Biochemist: This site puts basic side chains beside aromatic and aliphatic ones, so a binder has to accommodate both charge and grease. The target is a DUF2914 domain-containing protein from Alteromonadaceae, and the binder is a nanobody.

Target: MRDLFKFIVNSVFIYTLLSLQLAHADIARSQLTSAIEAREPTDDLTDFVQGKAGEITTVYFFNHVTKMNGQTVVHKWFLNGEEKAVVQLPIGSDNWRTYSSKRLNSVLQGQWEVQVWVNNEQRQAHRFTFEIRD

Starting nanobody: QVKLEESGGGLVQAGGSLRLSCAASGSTIGIYDVGWFRQAPGKEREFVADINSGGTDIYYADSVKGRFTIYRDNYKNTVYLQMNSLKPEDTAVYYCNAGQEFDAEQYWGQGTQVTVSS

A model of the two together, with the target as the first chain:
């Protein structure tokens, strides 16, 4: 009986450790950028995006993910707390680059947030301000 | 490489209607997000309306909301701007713009004149 109890307790501990590992996304890089070239971001806009009223400003939210083959990264884009887009990004290997984008016009000024979701859990949020300035 | 041509502009009395067309050639309009912009004499160009390639995301400038409607007809390779209840303040050259999610290039038409008389 003691050995069976020790075996059951050890099995629960291993299961708990495996469950904790499965709950973590391996998002190696995340970056807001003005363009993607050769599957890499060209700059780092960080948290401020400036545009002009007479043109479209396109921004990309980039992720480099590892150990996520067969999973899906979901980007949720919010403006001032209102959901504007949900993008499904299937991951095709354990070393994968992916992104989604948003075309920003002058009525889309405000406080943006891109949330990164894996397995119905929010893993990250990236906030930025979009403004039109002359 | 898509080429855009605006048409349907003209002279109209205040309260009237016009429909602008943004006709594409060289590629299908169905893969592009399309926007309308306008520029009045001596003013900066300004945003009017935008529709994504799927037709699910539509935006309007506050000054035209409720009066203008953007829509696409991919069979005709064209995006339209229906303009109702026109005001003298709507007088401008109207331009269409096209772009794709994965391409930083944008394409502009040459514009069509809209003149709204009182």
């Amino acid at each position: 009986m003691r050995d069976l109890f020790k075996f059951i307790v050890n099995s629960v501990f291993i299961y708990t450790l495996l469950s904790l590992q499965l709950a973590h996304a391996d998002i190696a890089r995340s970056q807001l950028t003005s363009a993607i070239e050769a599957r890499e971001p060209t700059d780092d806009l960080t948290d401020f995006v400036q545009g002009k009223a007479g043109e479209i400003t396109t921004v990309y939210f980039f992720n480099h993910v590892t150990k996520m083959n067969g999973q899906t990264v979901v980007h949720k884009w919010f403006l001032n707390g209102e959901e504007k887009a949900v993008v499904q990004l299937p991951i095709g290997s354990d070393n994968w680059r992916t992104y989604s984008s948003k075309r920003l016009n002058s009525v889309l000024q405000g406080q943006w947030e891109v949330q990164v979701w894996v397995n119905n859990e929010q893993r990250q949020a990236h906030r930025f301000t979009f403004e039109i300035r002359d | 490489q898509v080429k855009l041509e605006e048409s349907g502009g003209g002279l109209v009395q205040a309260g009237g209607s016009l429909r602008l067309s943004c006709a594409a050639s060289g590629s299908t309009i169905g893969i592009y997000d399309v926007g309308w912009f306008r520029q009045a004499p001596g003013k900066e160009r300004e945003f009017v309306a935008d529709i994504n390639s799927g037709g699910t995301d539509i935006y309007y400038a506050d000054s035209v909301k409720g009066r203008f409607t953007i829509y696409r007809d991919n069979y005709k390779n064209t995006v339209y701007l229906q303009m109702n209840s026109l005001k003298p303040e709507d007088t401008a050259v109207y331009y269409c713009n096209a772009g794709q999610e994965f391409d930083a290039e944008q394409y502009w038409g040459q514009g069509t004149q809209v003149t709204v008389s009182s």

Structural biologist: Nothing here is measured in a lab; every structure and every effect is a computed prediction. Numbering runs sequentially along each chain, with no antibody scheme, and mutations are always in the binder.

Biochemist: The first candidate combines V34T in CDR1, D57E in CDR2 and G99N in CDR3. Val34 has no steady contact, Asp57 pairs with target Lys102, and Gly99 grazes target Arg103. Do they undermine what the starting design does well?

Structural biologist: No, they are predicted to build on it, and this becomes the current lead. Glu57 keeps the salt bridge, Asn99 hydrogen-bonds to target Arg103, and Thr34 brushes that arginine, though binder Asp33 loses its bridge to it. The added hydrogen bond may help, but no mutation is isolated.

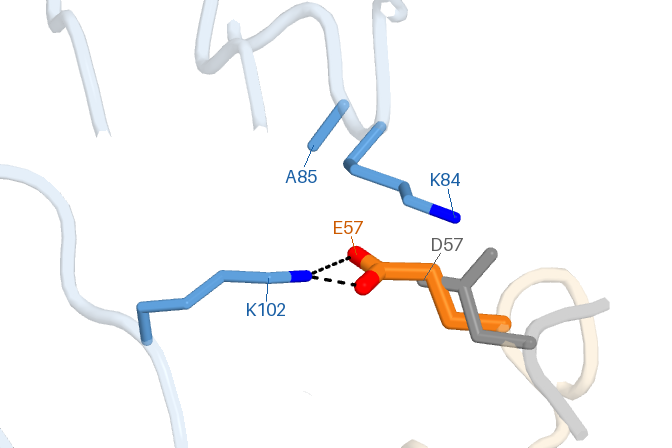
D57E beside target Lys84, Ala85 and Lys102, with the old side chain gray, the new one orange and target residues blue. Throughout, dashed lines are the polar contacts of just the one model drawn; the text counts only contacts that most of the models share.

Biochemist: Ala104 in CDR3 makes a backbone hydrogen bond to target Tyr60. Does A104F tend to improve or spoil modelled binding?

Structural biologist: It tends to spoil predicted binding. The ring lies against target Ala35, Ile36 and Tyr60, but the hydrogen bond disappears. Perhaps this version of the loop cannot seat it comfortably.

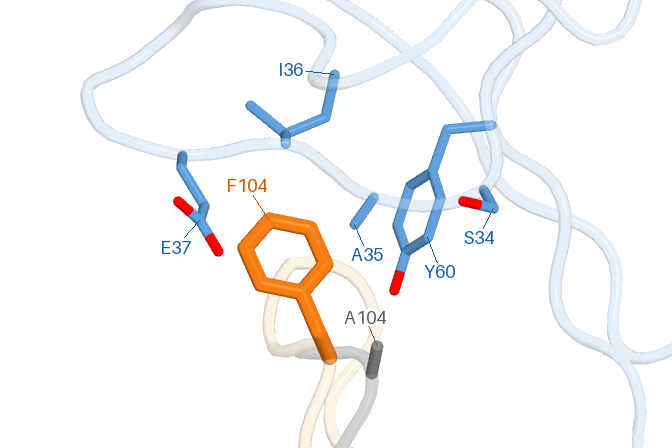
A104F near target Ala35, Ile36 and Tyr60.

Biochemist: Asp50 in CDR2 pairs with target Arg103, which Ala98 grazes, and binder Phe102 rests on target Tyr99. Do D50L, A98V and F102Y together improve or worsen computed binding?

Structural biologist: They worsen the prediction greatly, leaving no reliable docking arrangement. Leucine cannot balance the arginine's charge, a plausible cause, though the other mutations may contribute.

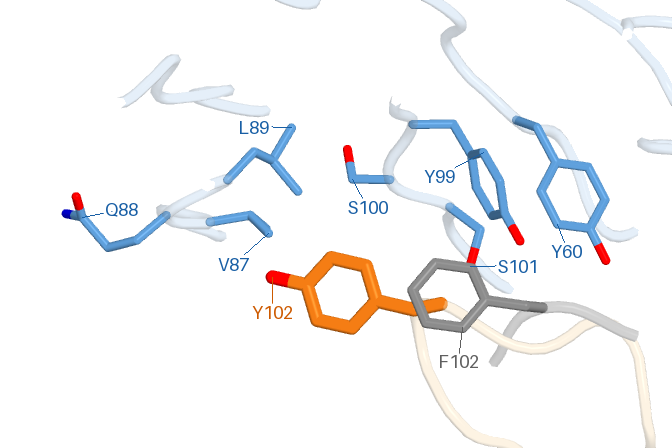
F102Y near target Tyr60 and Tyr99.

Biochemist: Binder Asn99 hydrogen-bonds to target Arg103 and Phe102 rests on target Tyr99, while Gln106 lies against target Ile56 and bonds to its backbone. Is a variant with N99D, F102W and Q106M worth synthesizing if my goal is tighter predicted binding?

Structural biologist: No, it is predicted to bind far worse. Asp99 gains a salt bridge to the arginine, and Trp102 a backbone hydrogen bond to the tyrosine. But Met106 keeps only the packing, and binder Asp103 and Ala104 lose their backbone bonds to target Tyr60. Those losses may outweigh the gains.

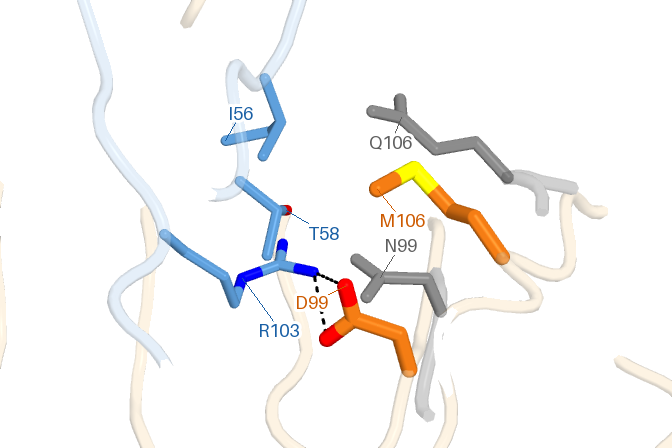
Q106M and N99D near target Ile56, Thr58 and Arg103.

Biochemist: Take Q100F, A104F and Q106D, all in CDR3. Gln100 has no steady contact, Ala104 bonds to target Tyr60, and Gln106 to target Ile56. Do they undermine the current lead?

Structural biologist: No, they build on it in the prediction, and all three carry forward. Phe104 nestles among target Ile36, Tyr60 and Tyr99 and keeps the backbone bond. Phe100 finds no steady partner, Asp106 skims target Arg103, and binder Phe102 leaves target Tyr99. Since A104F alone does harm, its companions may let the loop seat the ring differently.

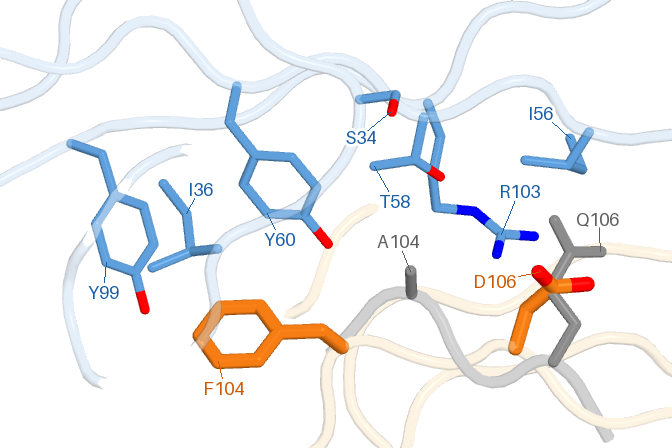
A104F and Q106D near target Ile36, Ile56, Tyr60, Tyr99 and Arg103.

Biochemist: Glu105 in CDR3 makes no lasting target contact. Is E105S expected to improve or spoil binding?

Structural biologist: The model has it spoiling binding badly. Ser105 makes no steady contact either, but neighboring Phe104 loses its bond to target Tyr60 and its packing on target Tyr99. The glutamate may support the loop's shape.

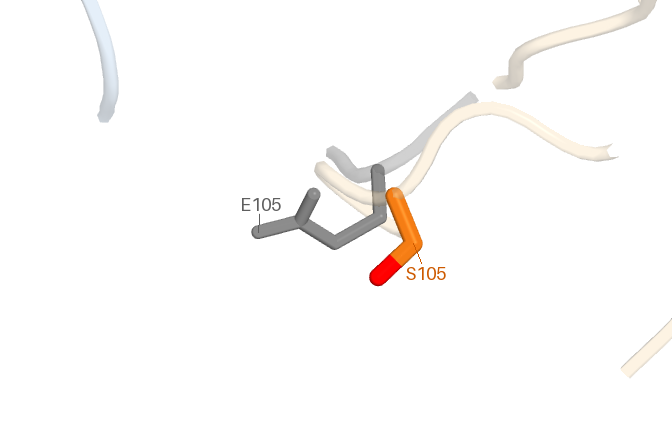
E105S, with no target residue close enough to be drawn.

Biochemist: Can you tell me whether N99Q improves or worsens modelled binding? Binder Asn99 hydrogen-bonds to target Arg103.

Structural biologist: It worsens predicted binding. Gln99 bonds to both target Thr58 and Arg103, but binder Asn97 loses its backbone bond to the arginine and Phe104 slips off target Tyr99. The extra methylene may push the loop out of register.

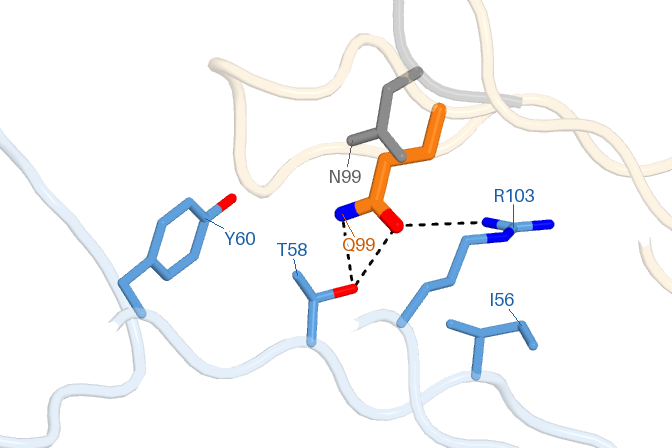
N99Q near target Thr58 and Arg103.

Biochemist: Asp50 and Asn97 both hold target Arg103, and Phe104 sits among target Ile36, Tyr60 and Tyr99. Is D50L with N97L and F104H worth making?

Structural biologist: No, far weaker binding is expected; no trustworthy complex emerges. Two polar partners of the arginine become hydrocarbon while a hydrophobic contact becomes more polar, and any of these could be responsible.

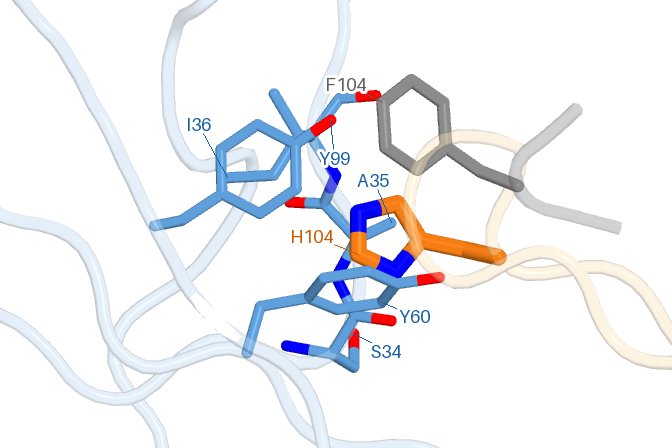
F104H laid onto the earlier design's pose, near target Ile36, Tyr60 and Tyr99.

Biochemist: Does F104S alone, replacing the ring against target Ile36, Tyr60 and Tyr99, undermine the current lead?

Structural biologist: Yes, it is predicted to. Ser104 touches only target Ala35, although binder Phe102 returns to target Tyr99. Serine is probably too small and polar to cover that patch.

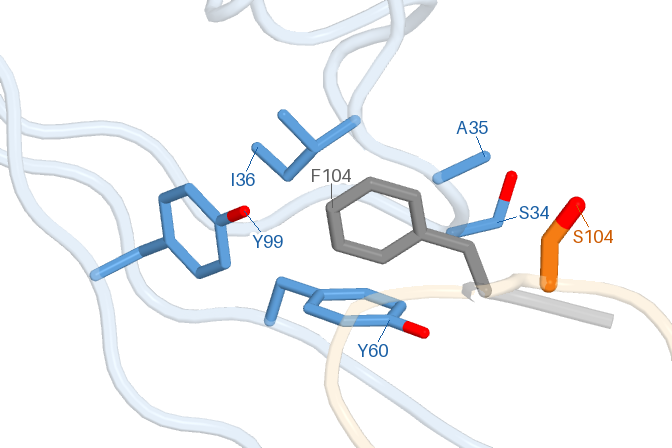
F104S near target Ala35, Ile36, Tyr60 and Tyr99.

Biochemist: In CDR1, Asp33 lies against target Arg103 and Thr34 brushes it, while Asn97 in CDR3 hydrogen-bonds to it. Do D33E, T34S and N97F improve or spoil computed binding?

Structural biologist: They spoil the prediction severely, and the nanobody cannot be placed with confidence. The first two are conservative, so I suspect the bulky Phe97, whose side chain cannot hydrogen-bond, but that is unproven.

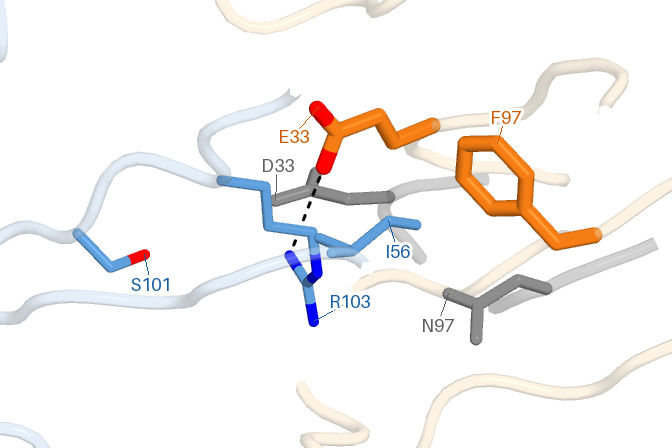
N97F and D33E near target Ile56, Ser101 and Arg103.

Biochemist: What about N97H, F104N and D106Q? Asn97 bonds to target Arg103, Phe104 covers the patch around target Tyr60, and Asp106 skims the arginine. Better or worse?

Structural biologist: Much worse, as modelled. His97 still bonds to the arginine and touches target Ile56, but loses the backbone bond. Asn104 keeps its bond to target Tyr60 yet packs only against target Ala35, and Gln106 grazes target Ile56 and Thr58. Lost hydrophobic cover probably contributes.

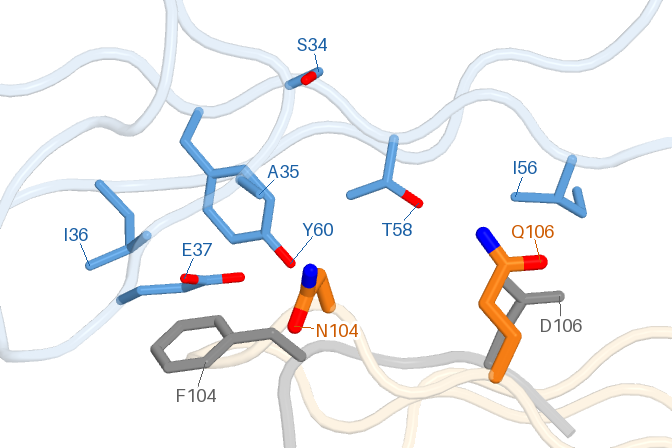
F104N and D106Q near target Ala35, Ile36, Ile56, Thr58 and Tyr60.

Biochemist: Binder Asp50 and Asn99 engage target Arg103, and Tyr59 in CDR2 leans on target Leu108. Is D50G with Y59I and N99L worth synthesizing?

Structural biologist: No, it is expected to bind far worse, and the model settles on no dependable orientation. The arginine loses two polar partners and the leucine its aromatic neighbor, so the blame cannot be divided.

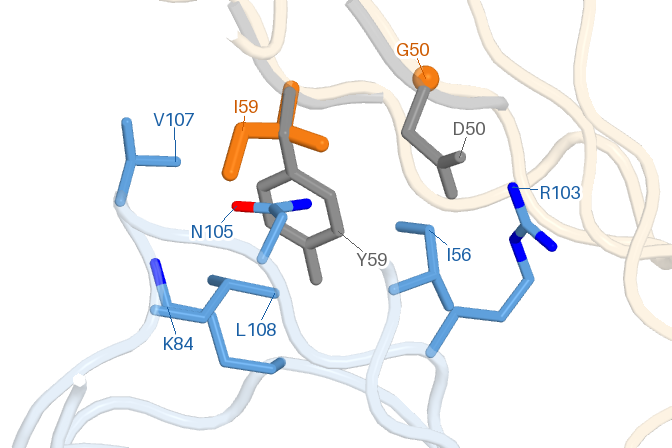
Y59I and D50G laid onto the earlier design's pose, near target Arg103, Val107 and Leu108.

Biochemist: Thr34 and Asp106 only brush target Arg103, whereas Asp50 forms a salt bridge with it. Do T34I, D50G and D106A undermine the current lead?

Structural biologist: Yes, heavily, with no credible complex predicted. Two carboxylates and a hydroxyl vanish from around the arginine. Every candidate lacking Asp50 collapses like this, which suggests it matters, although it never changes alone.

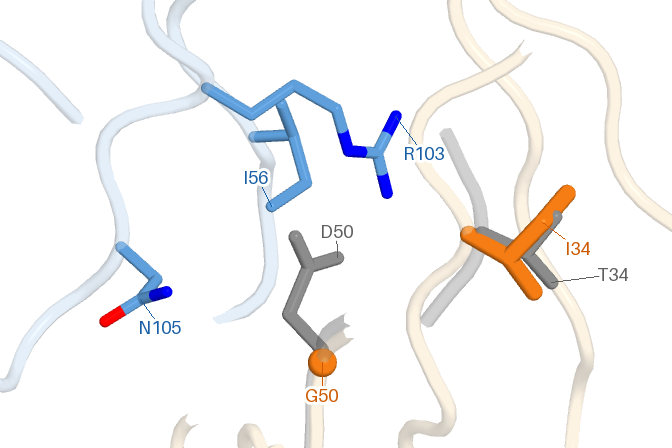
D50G and T34I laid onto the earlier design's pose, near target Ile56, Arg103 and Asn105.

Biochemist: Does F104M tend to improve or spoil modelled binding? The ring it replaces contacts target Ile36, Tyr60 and Tyr99.

Structural biologist: It seems to do neither in the prediction, so Phe104 stays. Methionine reaches the same residues and keeps the backbone bond to target Tyr60. The patch apparently wants hydrophobic bulk, aromatic or not.

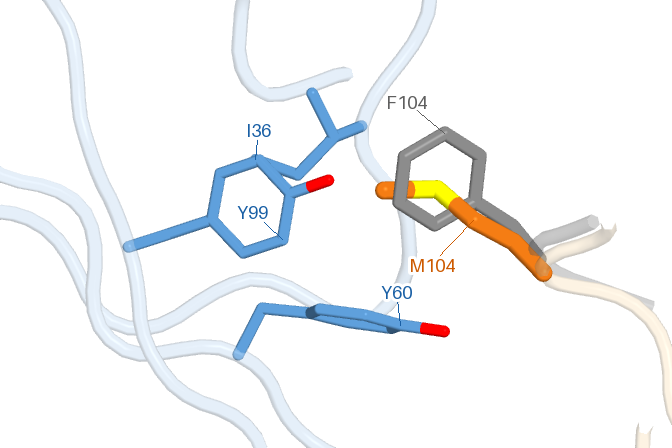
F104M near target Ile36, Tyr60 and Tyr99.

Biochemist: Binder Tyr59 leans on target Leu108. Is Y59L expected to improve or worsen binding?

Structural biologist: It sharply worsens the prediction, which no longer yields a convincing complex. Hydrophobicity alone seems insufficient here; the tyrosine's reach, flat ring or hydroxyl may be needed.

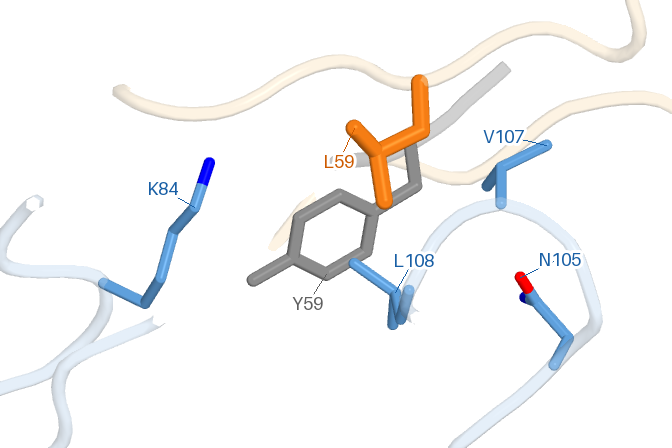
Y59L near target Lys84, Val107 and Leu108.

Biochemist: Ile31 in CDR1 has no steady target contact. Is I31S worth synthesizing?

Structural biologist: Yes, likely so: predicted binding improves, and it becomes the current lead. Ser31 has no steady contact either, while Phe104 loses its backbone bond to target Tyr60 and Glu57 its contact with target Ala85. The contacts do not explain the gain.

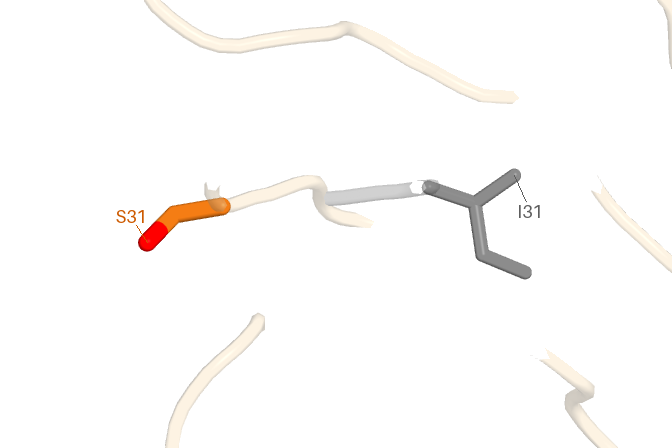
I31S, with the old binder laid onto the new pose and no target residue close enough to be drawn.

Biochemist: Binder Glu57 forms a salt bridge with target Lys102. Does E57V undermine the current lead?

Structural biologist: Yes, predicted binding falls a long way. Val57 hardly reaches the lysine and cannot pair with its charge. Aspartate and glutamate both form the bridge, so the carboxylate probably counts.

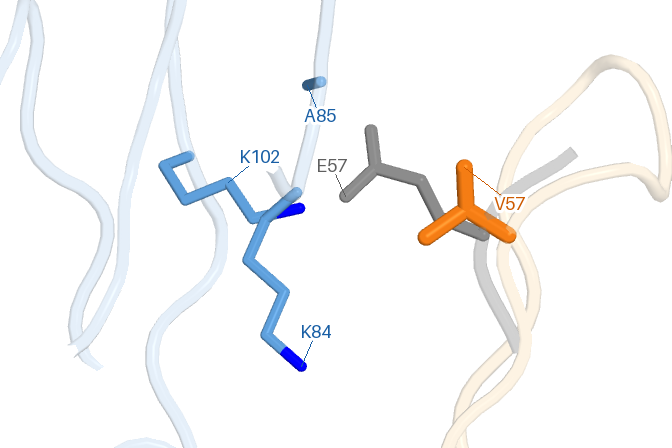
E57V near target Lys84, Ala85 and Lys102.

Biochemist: Which design comes out best overall?

Structural biologist: The one carrying I31S, V34T, D57E, G99N, Q100F, A104F and Q106D. Its modelled interface is confident, and its predicted binding is far better than the starting design's.

Final nanobody: QVKLEESGGGLVQAGGSLRLSCAASGSTIGSYDTGWFRQAPGKEREFVADINSGGTEIYYADSVKGRFTIYRDNYKNTVYLQMNSLKPEDTAVYYCNANFEFDFEDYWGQGTQVTVSS

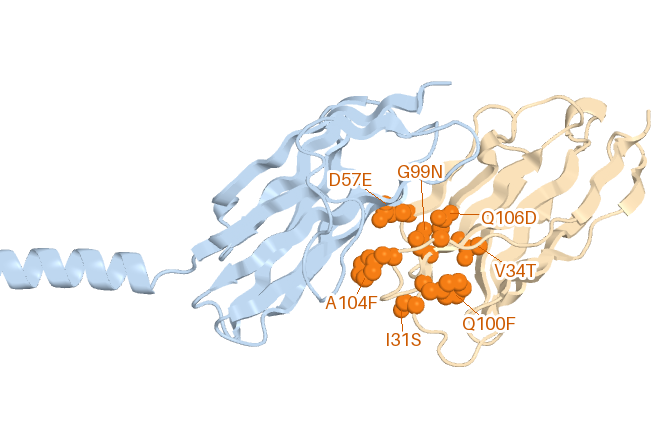
The whole final complex, with the target pale blue, the binder pale orange and side chains that differ from the start as orange spheres.

Biochemist: So what does this target want from a binder?

Structural biologist: The predictions favor polar partners around target Arg103: an acid at binder position 50 and asparagines at 97 and 99, with Asp33 alongside. Target Lys102 wants an acid at binder position 57, and target Leu108 suits tyrosine at 59. With the final CDR3, position 104 favors a large hydrophobic side chain, phenylalanine or methionine, against target Ile36, Tyr60 and Tyr99. Framework Phe37, Arg45 and Phe47, never varied, cover the target loops around Gly54 and Val107.

The predictions disfavor stripping those charges, lengthening Asn99, swapping Tyr59 for leucine or putting a small polar residue at 104. The cases for Asp50 and Asn97 rest on combined mutations, so they are less certain. Finally, avoid assuming that residues without target contacts are free to change: the models favor keeping Glu105 and placing serine at 31.